# Substitutions in a minibinder against a Jannaschia DUF1284 protein

The target was a DUF1284 domain-containing protein from Jannaschia: MTLRLRPHHVLCSIGFEGSGYDGPFIANMRHIVTQVLRGPGGRDQRIWISDTADAICAPCPKRVGLGCESQDKIDRFDRDHAEALDLTPGQALSWGECHDRAVARVVPADLDRICAGCEWLPLGICKTRLAAAIAAQPGMEKGRPGEETAPNETPVV

The starting design was a minibinder of 67 residues: PSPKERTEEALMALEDLDFVFYSLSDEEFAYEAPKIFGEGMTKKEGFEYLEKQFDILDEIQEELMNQ

The target site combined helices, strands and loops. It included charged residues (Arg4, Arg46, Asp51, Asp54, Arg63), polar ones (Asn28, His31, Thr52) and nonpolar ones (Pro24, Trp48, Ala58, Pro59, Leu66).

All structures and binding effects were computed, not measured. Each variant was made from and compared with the best design so far, called the reference.

## p.Gln61Val

Replacing Gln61 in binder helix 3 with valine reduced predicted binding. Neither the starting design nor the variant could be placed reliably on the target, so contacts offered no explanation.

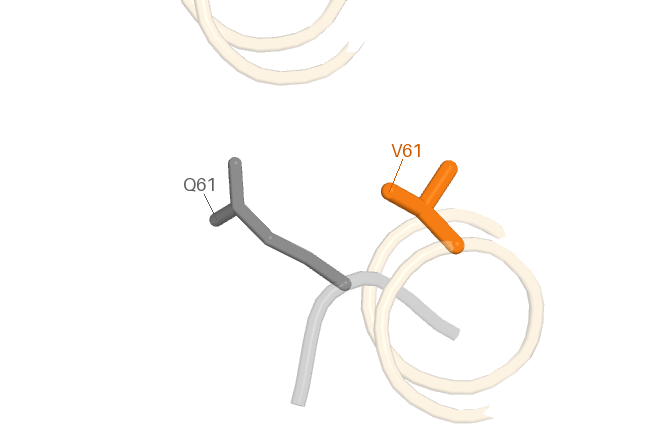
The p.Gln61Val substitution, with the old binder laid onto the new pose (old side chain gray, new orange); target residues, otherwise blue, are too distant to appear. Each close-up shows one of several predicted models, with close polar atoms joined by dashes; the text follows the consensus of the predictions, so the two can differ.

## p.Gln61Glu

With glutamate at position 61, the binder was predicted to bind more weakly. The substitution added a negative charge with little change in size, but the pose remained too uncertain to interpret.

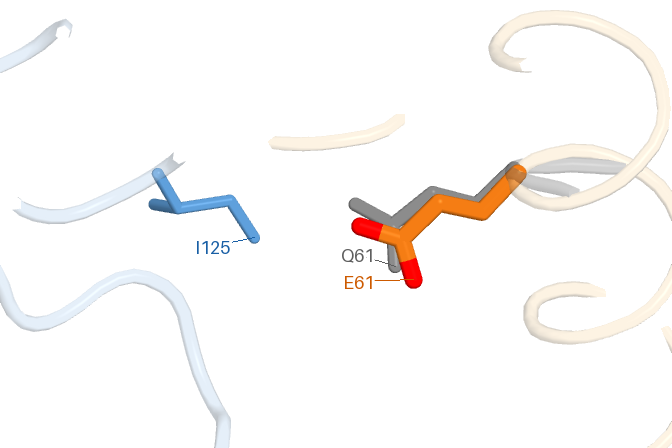
The p.Gln61Glu substitution and target Ile125, with the old binder laid onto the new pose.

## p.Met12Val

Exchanging Met12 in binder helix 1 for valine greatly improved predicted binding, and this variant became the reference. The binder now adopted a well-defined pose, with Val12 against target Ala58 and Arg63. A compact nonpolar group plausibly suited the alanine methyl and the hydrocarbon portion of the arginine, although the starting design gave no reliable contacts for comparison.

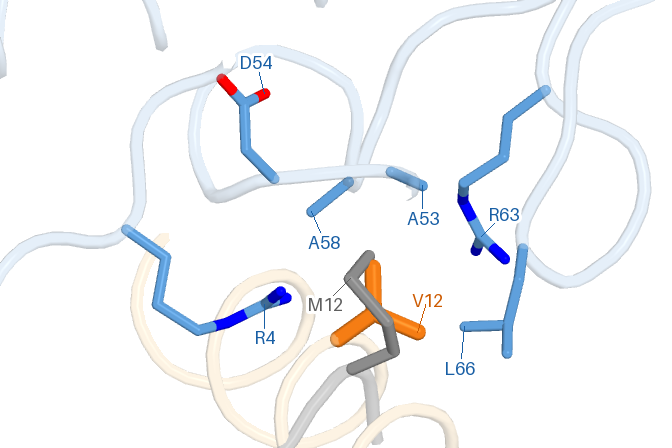
The p.Met12Val substitution among target Arg4, Ala53, Asp54, Ala58, Arg63 and Leu66.

## p.Leu11Asp and p.Asp16Met

Together, p.Leu11Asp and p.Asp16Met in helix 1 sharply reduced predicted binding. In the reference, binder Leu11 lay against target Arg4, and binder Asp16 against target Ala58; the variant had no dependable placement. Aspartate might have paired with the arginine, but it could not supply leucine's nonpolar surface. Either substitution could have caused the loss.

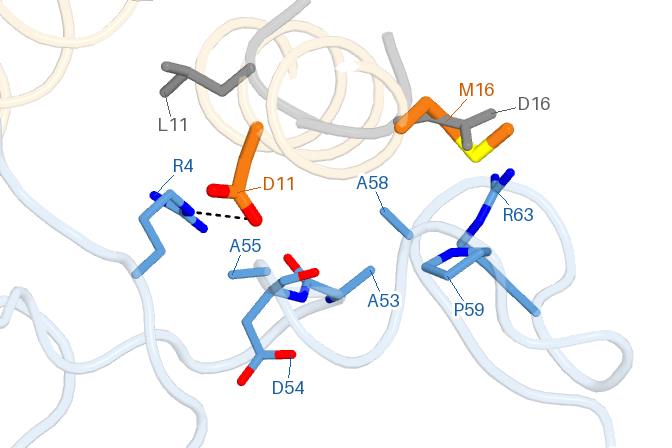
The p.Leu11Asp and p.Asp16Met substitutions with target Arg4, Ala55, Ala58, Pro59 and Arg63.

## p.Glu5Met and p.Val12Asp

A variant combining p.Glu5Met and p.Val12Asp in helix 1 was predicted to bind far more weakly. Binder Glu5 had touched target Leu66, and Val12 had met target Ala58 and Arg63, but the pose now became uncertain. The cost of burying a charge at position 12 was a plausible cause, though neither substitution was tested alone.

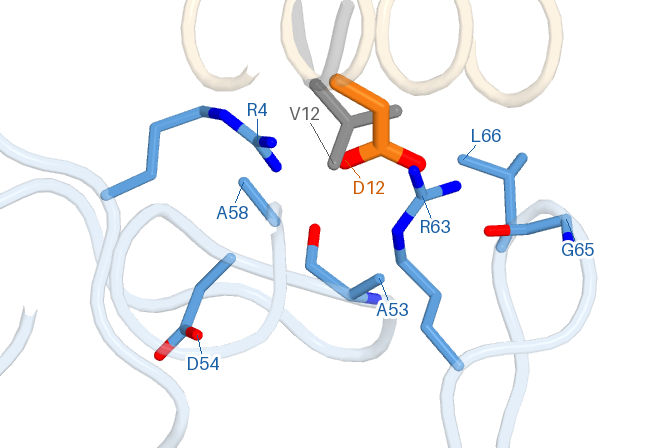
The p.Val12Asp substitution, laid onto the earlier design's pose, near target Ala53, Asp54, Ala58, Arg63 and Leu66.

## p.Glu8Asp

Predicted binding improved when Glu8 in helix 1 was shortened to aspartate, which joined Val12 in the reference. Glu8 had rested against target Thr52 and Leu66. Asp8 kept the leucine contact and formed a hydrogen bond to Thr52, suggesting that the shorter side chain positioned its carboxylate better. Both acids lay near the like charge of target Asp51, so that potential repulsion remained.

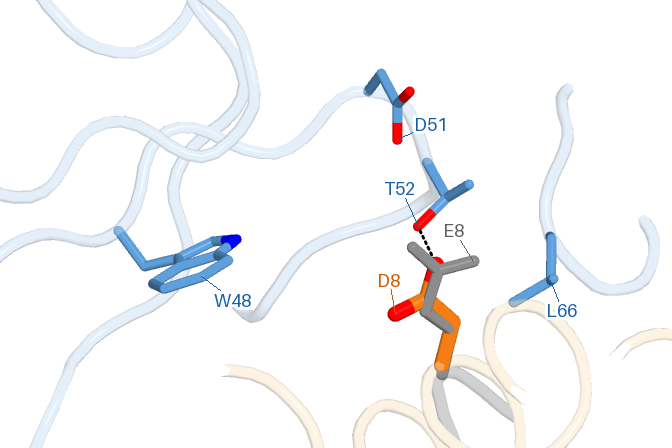
The p.Glu8Asp substitution beside target Trp48, Asp51, Thr52 and Leu66.

## p.Glu9Arg

Arginine in place of Glu9, also in helix 1, greatly reduced predicted binding. Both side chains touched target Leu66, so the contacts did not explain the difference. Reversing the charge may have been unfavorable at a site bearing several arginines.

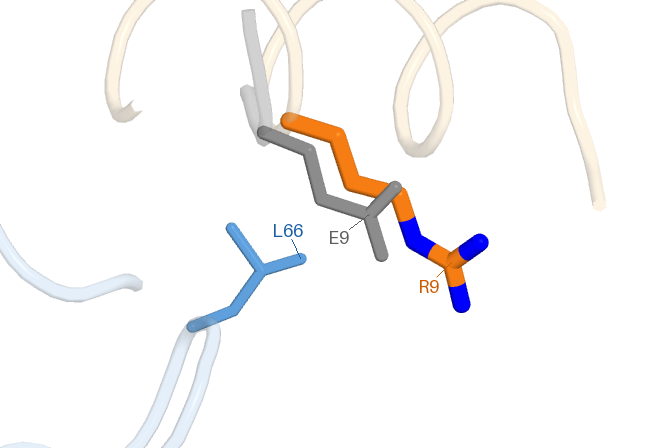
The p.Glu9Arg substitution beside target Leu66.

## p.Glu15Asp and p.Glu62Gly

Pairing p.Glu15Asp in helix 1 with p.Glu62Gly in helix 3 gave much weaker predicted binding. Asp15 preserved the salt bridge to target Arg4 and the hydrogen bond to the backbone of target Ala55, while also touching target Asp54. Gly62 lost the glutamate's salt bridge to target Arg46 and its contact with target Trp48.

Elsewhere, binder Asp16 and Asp58 gained salt bridges to target Arg63 and Arg46, respectively, and Val12 traded target Ala58 for Leu66. Binder Glu5 lost its Leu66 contact and Asp8 its hydrogen bond. New salt bridges thus did not guarantee a better design. Glycine may also have destabilized its helix, but the two substitutions' effects could not be separated.

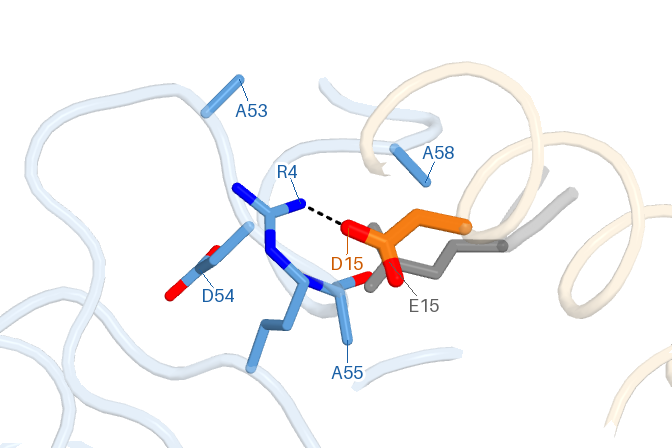
The p.Glu15Asp substitution with target Arg4, Ala53, Asp54, Ala55 and Ala58.

## p.Glu15Phe

With phenylalanine replacing Glu15, the binder was predicted to bind far more weakly. No reliable pose remained. A phenyl ring could reproduce neither the salt bridge to target Arg4 nor the hydrogen bond to target Ala55, suggesting that these polar interactions helped anchor helix 1.

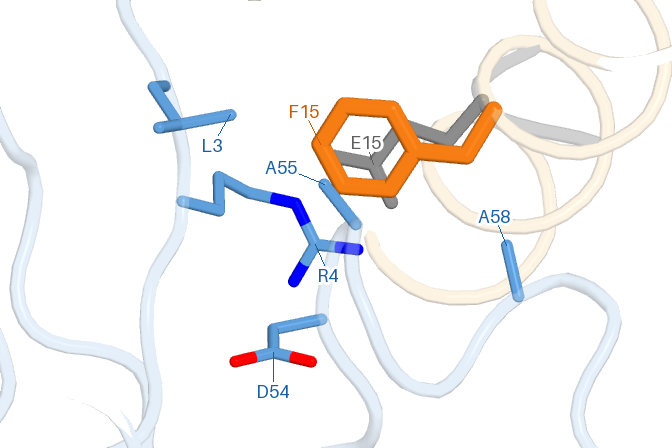
The p.Glu15Phe substitution, laid onto the earlier design's pose, near target Leu3, Arg4, Asp54, Ala55 and Ala58.

## p.Asp8Asn and p.Glu15Lys

Combining p.Asp8Asn with p.Glu15Lys reduced predicted binding severely and left the binder's placement unresolved. Asparagine could in principle have kept the hydrogen bond to target Thr52, whereas lysine would have faced target Arg4 with a like charge. That reading agreed with the phenylalanine result, without excluding an effect of Asn8.

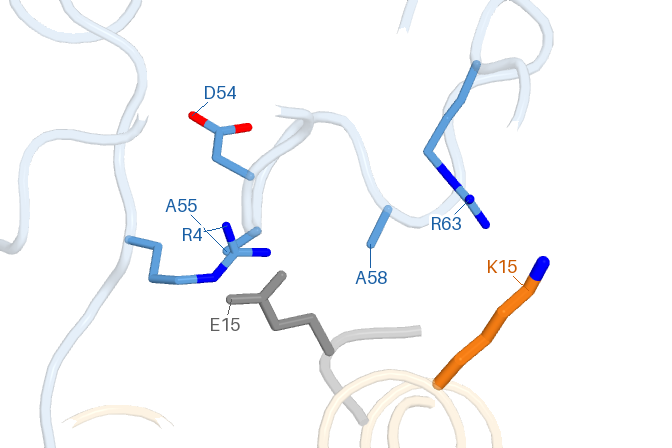
The p.Glu15Lys substitution, laid onto the earlier design's pose, near target Arg4, Asp54, Ala55, Ala58 and Arg63.

## p.Asp16Tyr and p.Tyr22Arg

The helix 1 variant carrying p.Asp16Tyr and p.Tyr22Arg was predicted to bind more tightly, and both substitutions entered the reference. Tyr16 kept the contact with target Ala58 and reached target Pro59, whose ring offered a suitable surface for an aromatic group. Arg22 lay against target His31, as Tyr22 had, but hydrogen bonded to target Asn28 instead of Gln35. Binder Phe19 lost contact with target Ala27. The gain could have come from either substitution or both.

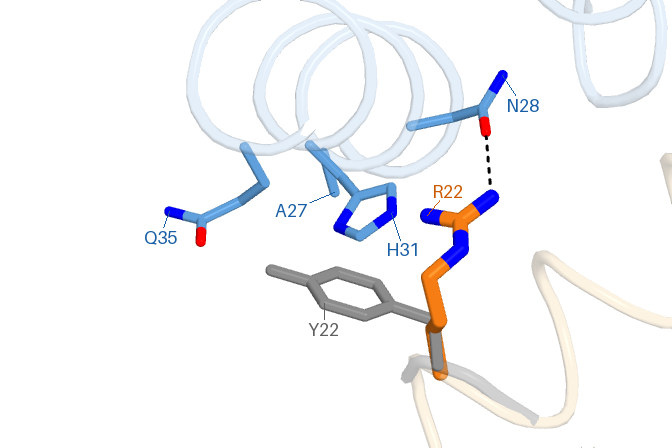
The p.Tyr22Arg substitution with target Ala27, Asn28, His31 and Gln35.

## p.Phe19His

Histidine in place of Phe19 in helix 1 left predicted binding essentially unchanged, and the reference kept phenylalanine. Both rings met target Pro24, Asn28 and Pro59, suggesting that a flat ring sufficed despite a change in polarity. Binder Arg22 switched its hydrogen bond from target Asn28 to His31.

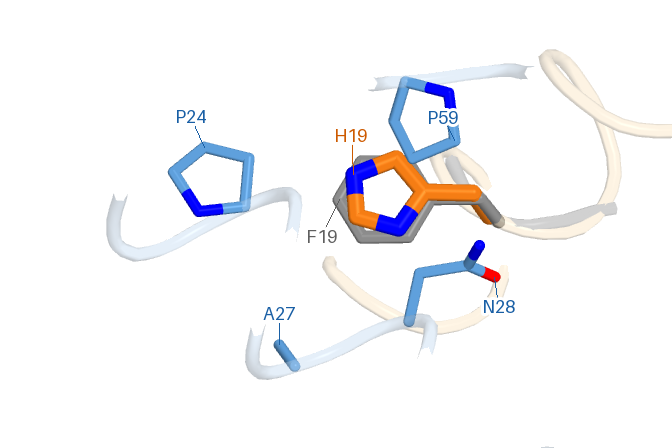
The p.Phe19His substitution among target Pro24, Ala27, Asn28 and Pro59.

## p.Glu5Tyr

Predicted binding was about the same after p.Glu5Tyr, which was not retained. Tyrosine touched target Leu66 as glutamate had, and binder Val12 gained a contact with that leucine. Position 5 apparently did not require a negative charge.

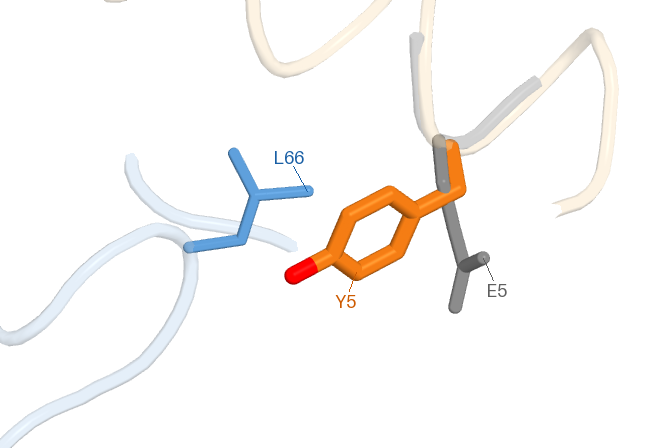
The p.Glu5Tyr substitution beside target Leu66.

## p.Arg22Tyr and p.Gln61Glu

Introducing p.Arg22Tyr with p.Gln61Glu greatly reduced predicted binding. Tyr22 still touched target His31 but lacked the hydrogen bond to target Asn28, while Glu61 kept glutamine's contact with target Trp48. Binder Ser23 gained a contact with target Ala27, and Glu5 lost target Leu66. Both the missing bond and the added charge could have contributed.

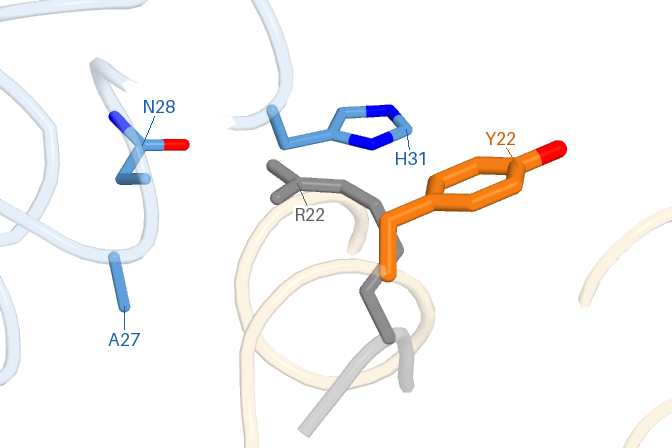
The p.Arg22Tyr substitution with target Ala27, Asn28 and His31.

## p.Glu15Asp and p.Tyr16Val

With p.Glu15Asp and p.Tyr16Val, the binder was predicted to bind more weakly. Asp15 held the salt bridge to target Arg4 but lost the backbone hydrogen bond to target Ala55. Val16 reached target Ala58 but not Pro59, and binder Val12 lost its Ala58 contact. Insufficient reach at either shortened position was a reasonable explanation.

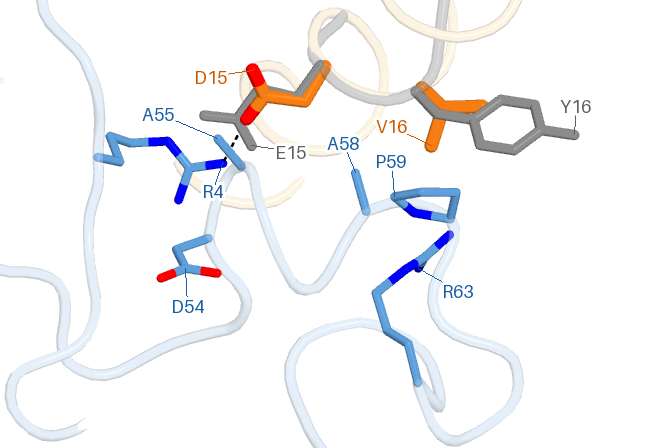
The p.Glu15Asp and p.Tyr16Val substitutions with target Arg4, Asp54, Ala55, Ala58, Pro59 and Arg63.

## p.Val12Met

Restoring methionine at position 12 made little difference to predicted binding, so valine stayed. Met12 kept valine's contacts with target Ala53, Ala58 and Arg63 and added Asp54. Binder Asp8 and Glu15 lost their hydrogen bonds, and Glu5 its contact with target Leu66. Valine's large earlier advantage therefore seemed to depend on context: the substitutions retained since then may have made methionine tolerable.

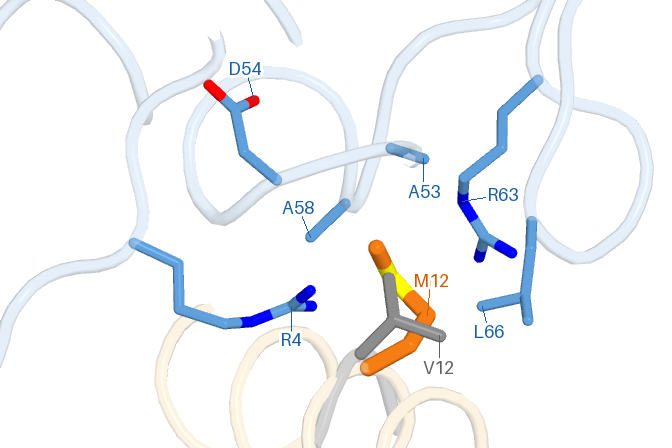
The p.Val12Met substitution among target Arg4, Ala53, Asp54, Ala58, Arg63 and Leu66.

## p.Gln61Glu in the updated reference

On its own, p.Gln61Glu reduced predicted binding. Both side chains touched target Trp48, so contacts left the loss unexplained, although a neutral amide may suit an aromatic surface better than a carboxylate. The loss had been larger alongside p.Arg22Tyr, implying that the change at position 22 had also contributed there.

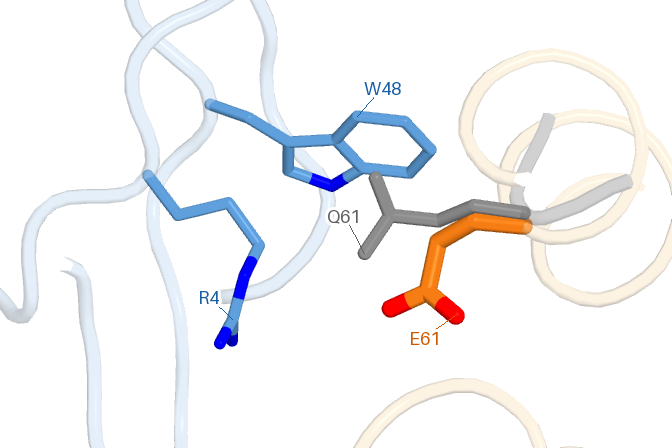
The p.Gln61Glu substitution with target Arg4 and Trp48.

## p.Arg22Ser

Shortening Arg22 to serine weakened predicted binding. Arginine had hydrogen bonded to target Asn28 and leaned against target His31, whereas serine made no persistent contact. Its hydroxyl probably could not reach across the gap.

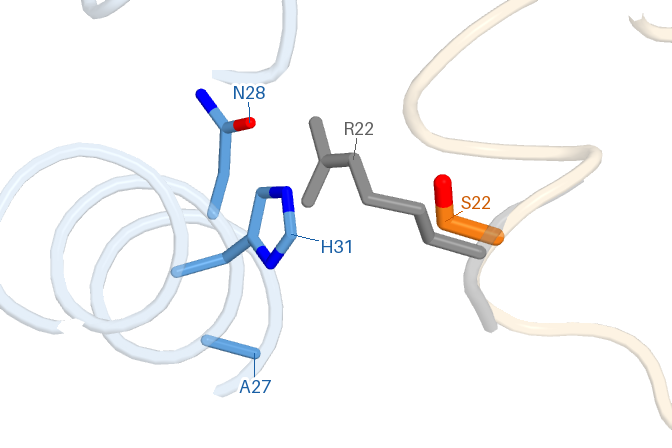
The p.Arg22Ser substitution with target Ala27, Asn28 and His31.

## The best design and what the target favored

The best design carried p.Glu8Asp, p.Met12Val, p.Asp16Tyr and p.Tyr22Arg. It had a confidently modelled interface and was predicted to bind far more tightly than the start.

Its sequence was: PSPKERTDEALVALEYLDFVFRSLSDEEFAYEAPKIFGEGMTKKEGFEYLEKQFDILDEIQEELMNQ

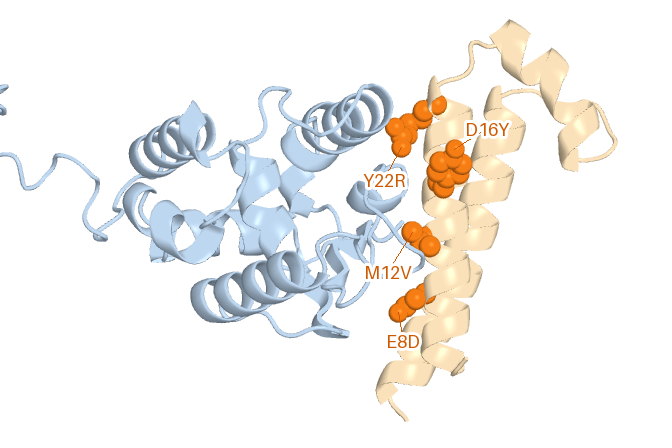
The whole final complex, with the target pale blue, the binder pale orange and side chains differing from the start as orange spheres.

The predictions favored an interface carried mainly by binder helix 1. Its polar contacts came from a short acid at position 8 for target Thr52, glutamate at 15 for target Arg4 and the Ala55 backbone, and a long hydrogen bond donor, arginine, at 22 for target Asn28 and His31. Between these, the models favored a nonpolar residue at 12 and accepted either tested ring at 19. Binder Leu11 against target Arg4 and Tyr16 against target Pro59 also appeared useful, though both were varied only in pairs.

On helix 3, the predictions favored neutral glutamine at 61 against target Trp48 and, less certainly, glutamate at 62 opposite target Arg46. Binder Lys4, Phe54 and Met65 also contacted the target but were never varied.

The substitutions to avoid, by prediction, were arginine at binder position 9, phenylalanine at 15, serine at 22, and glutamate or valine at 61. Paired variants also cautioned against aspartate at 11 or 12, lysine or aspartate at 15, and glycine at 62.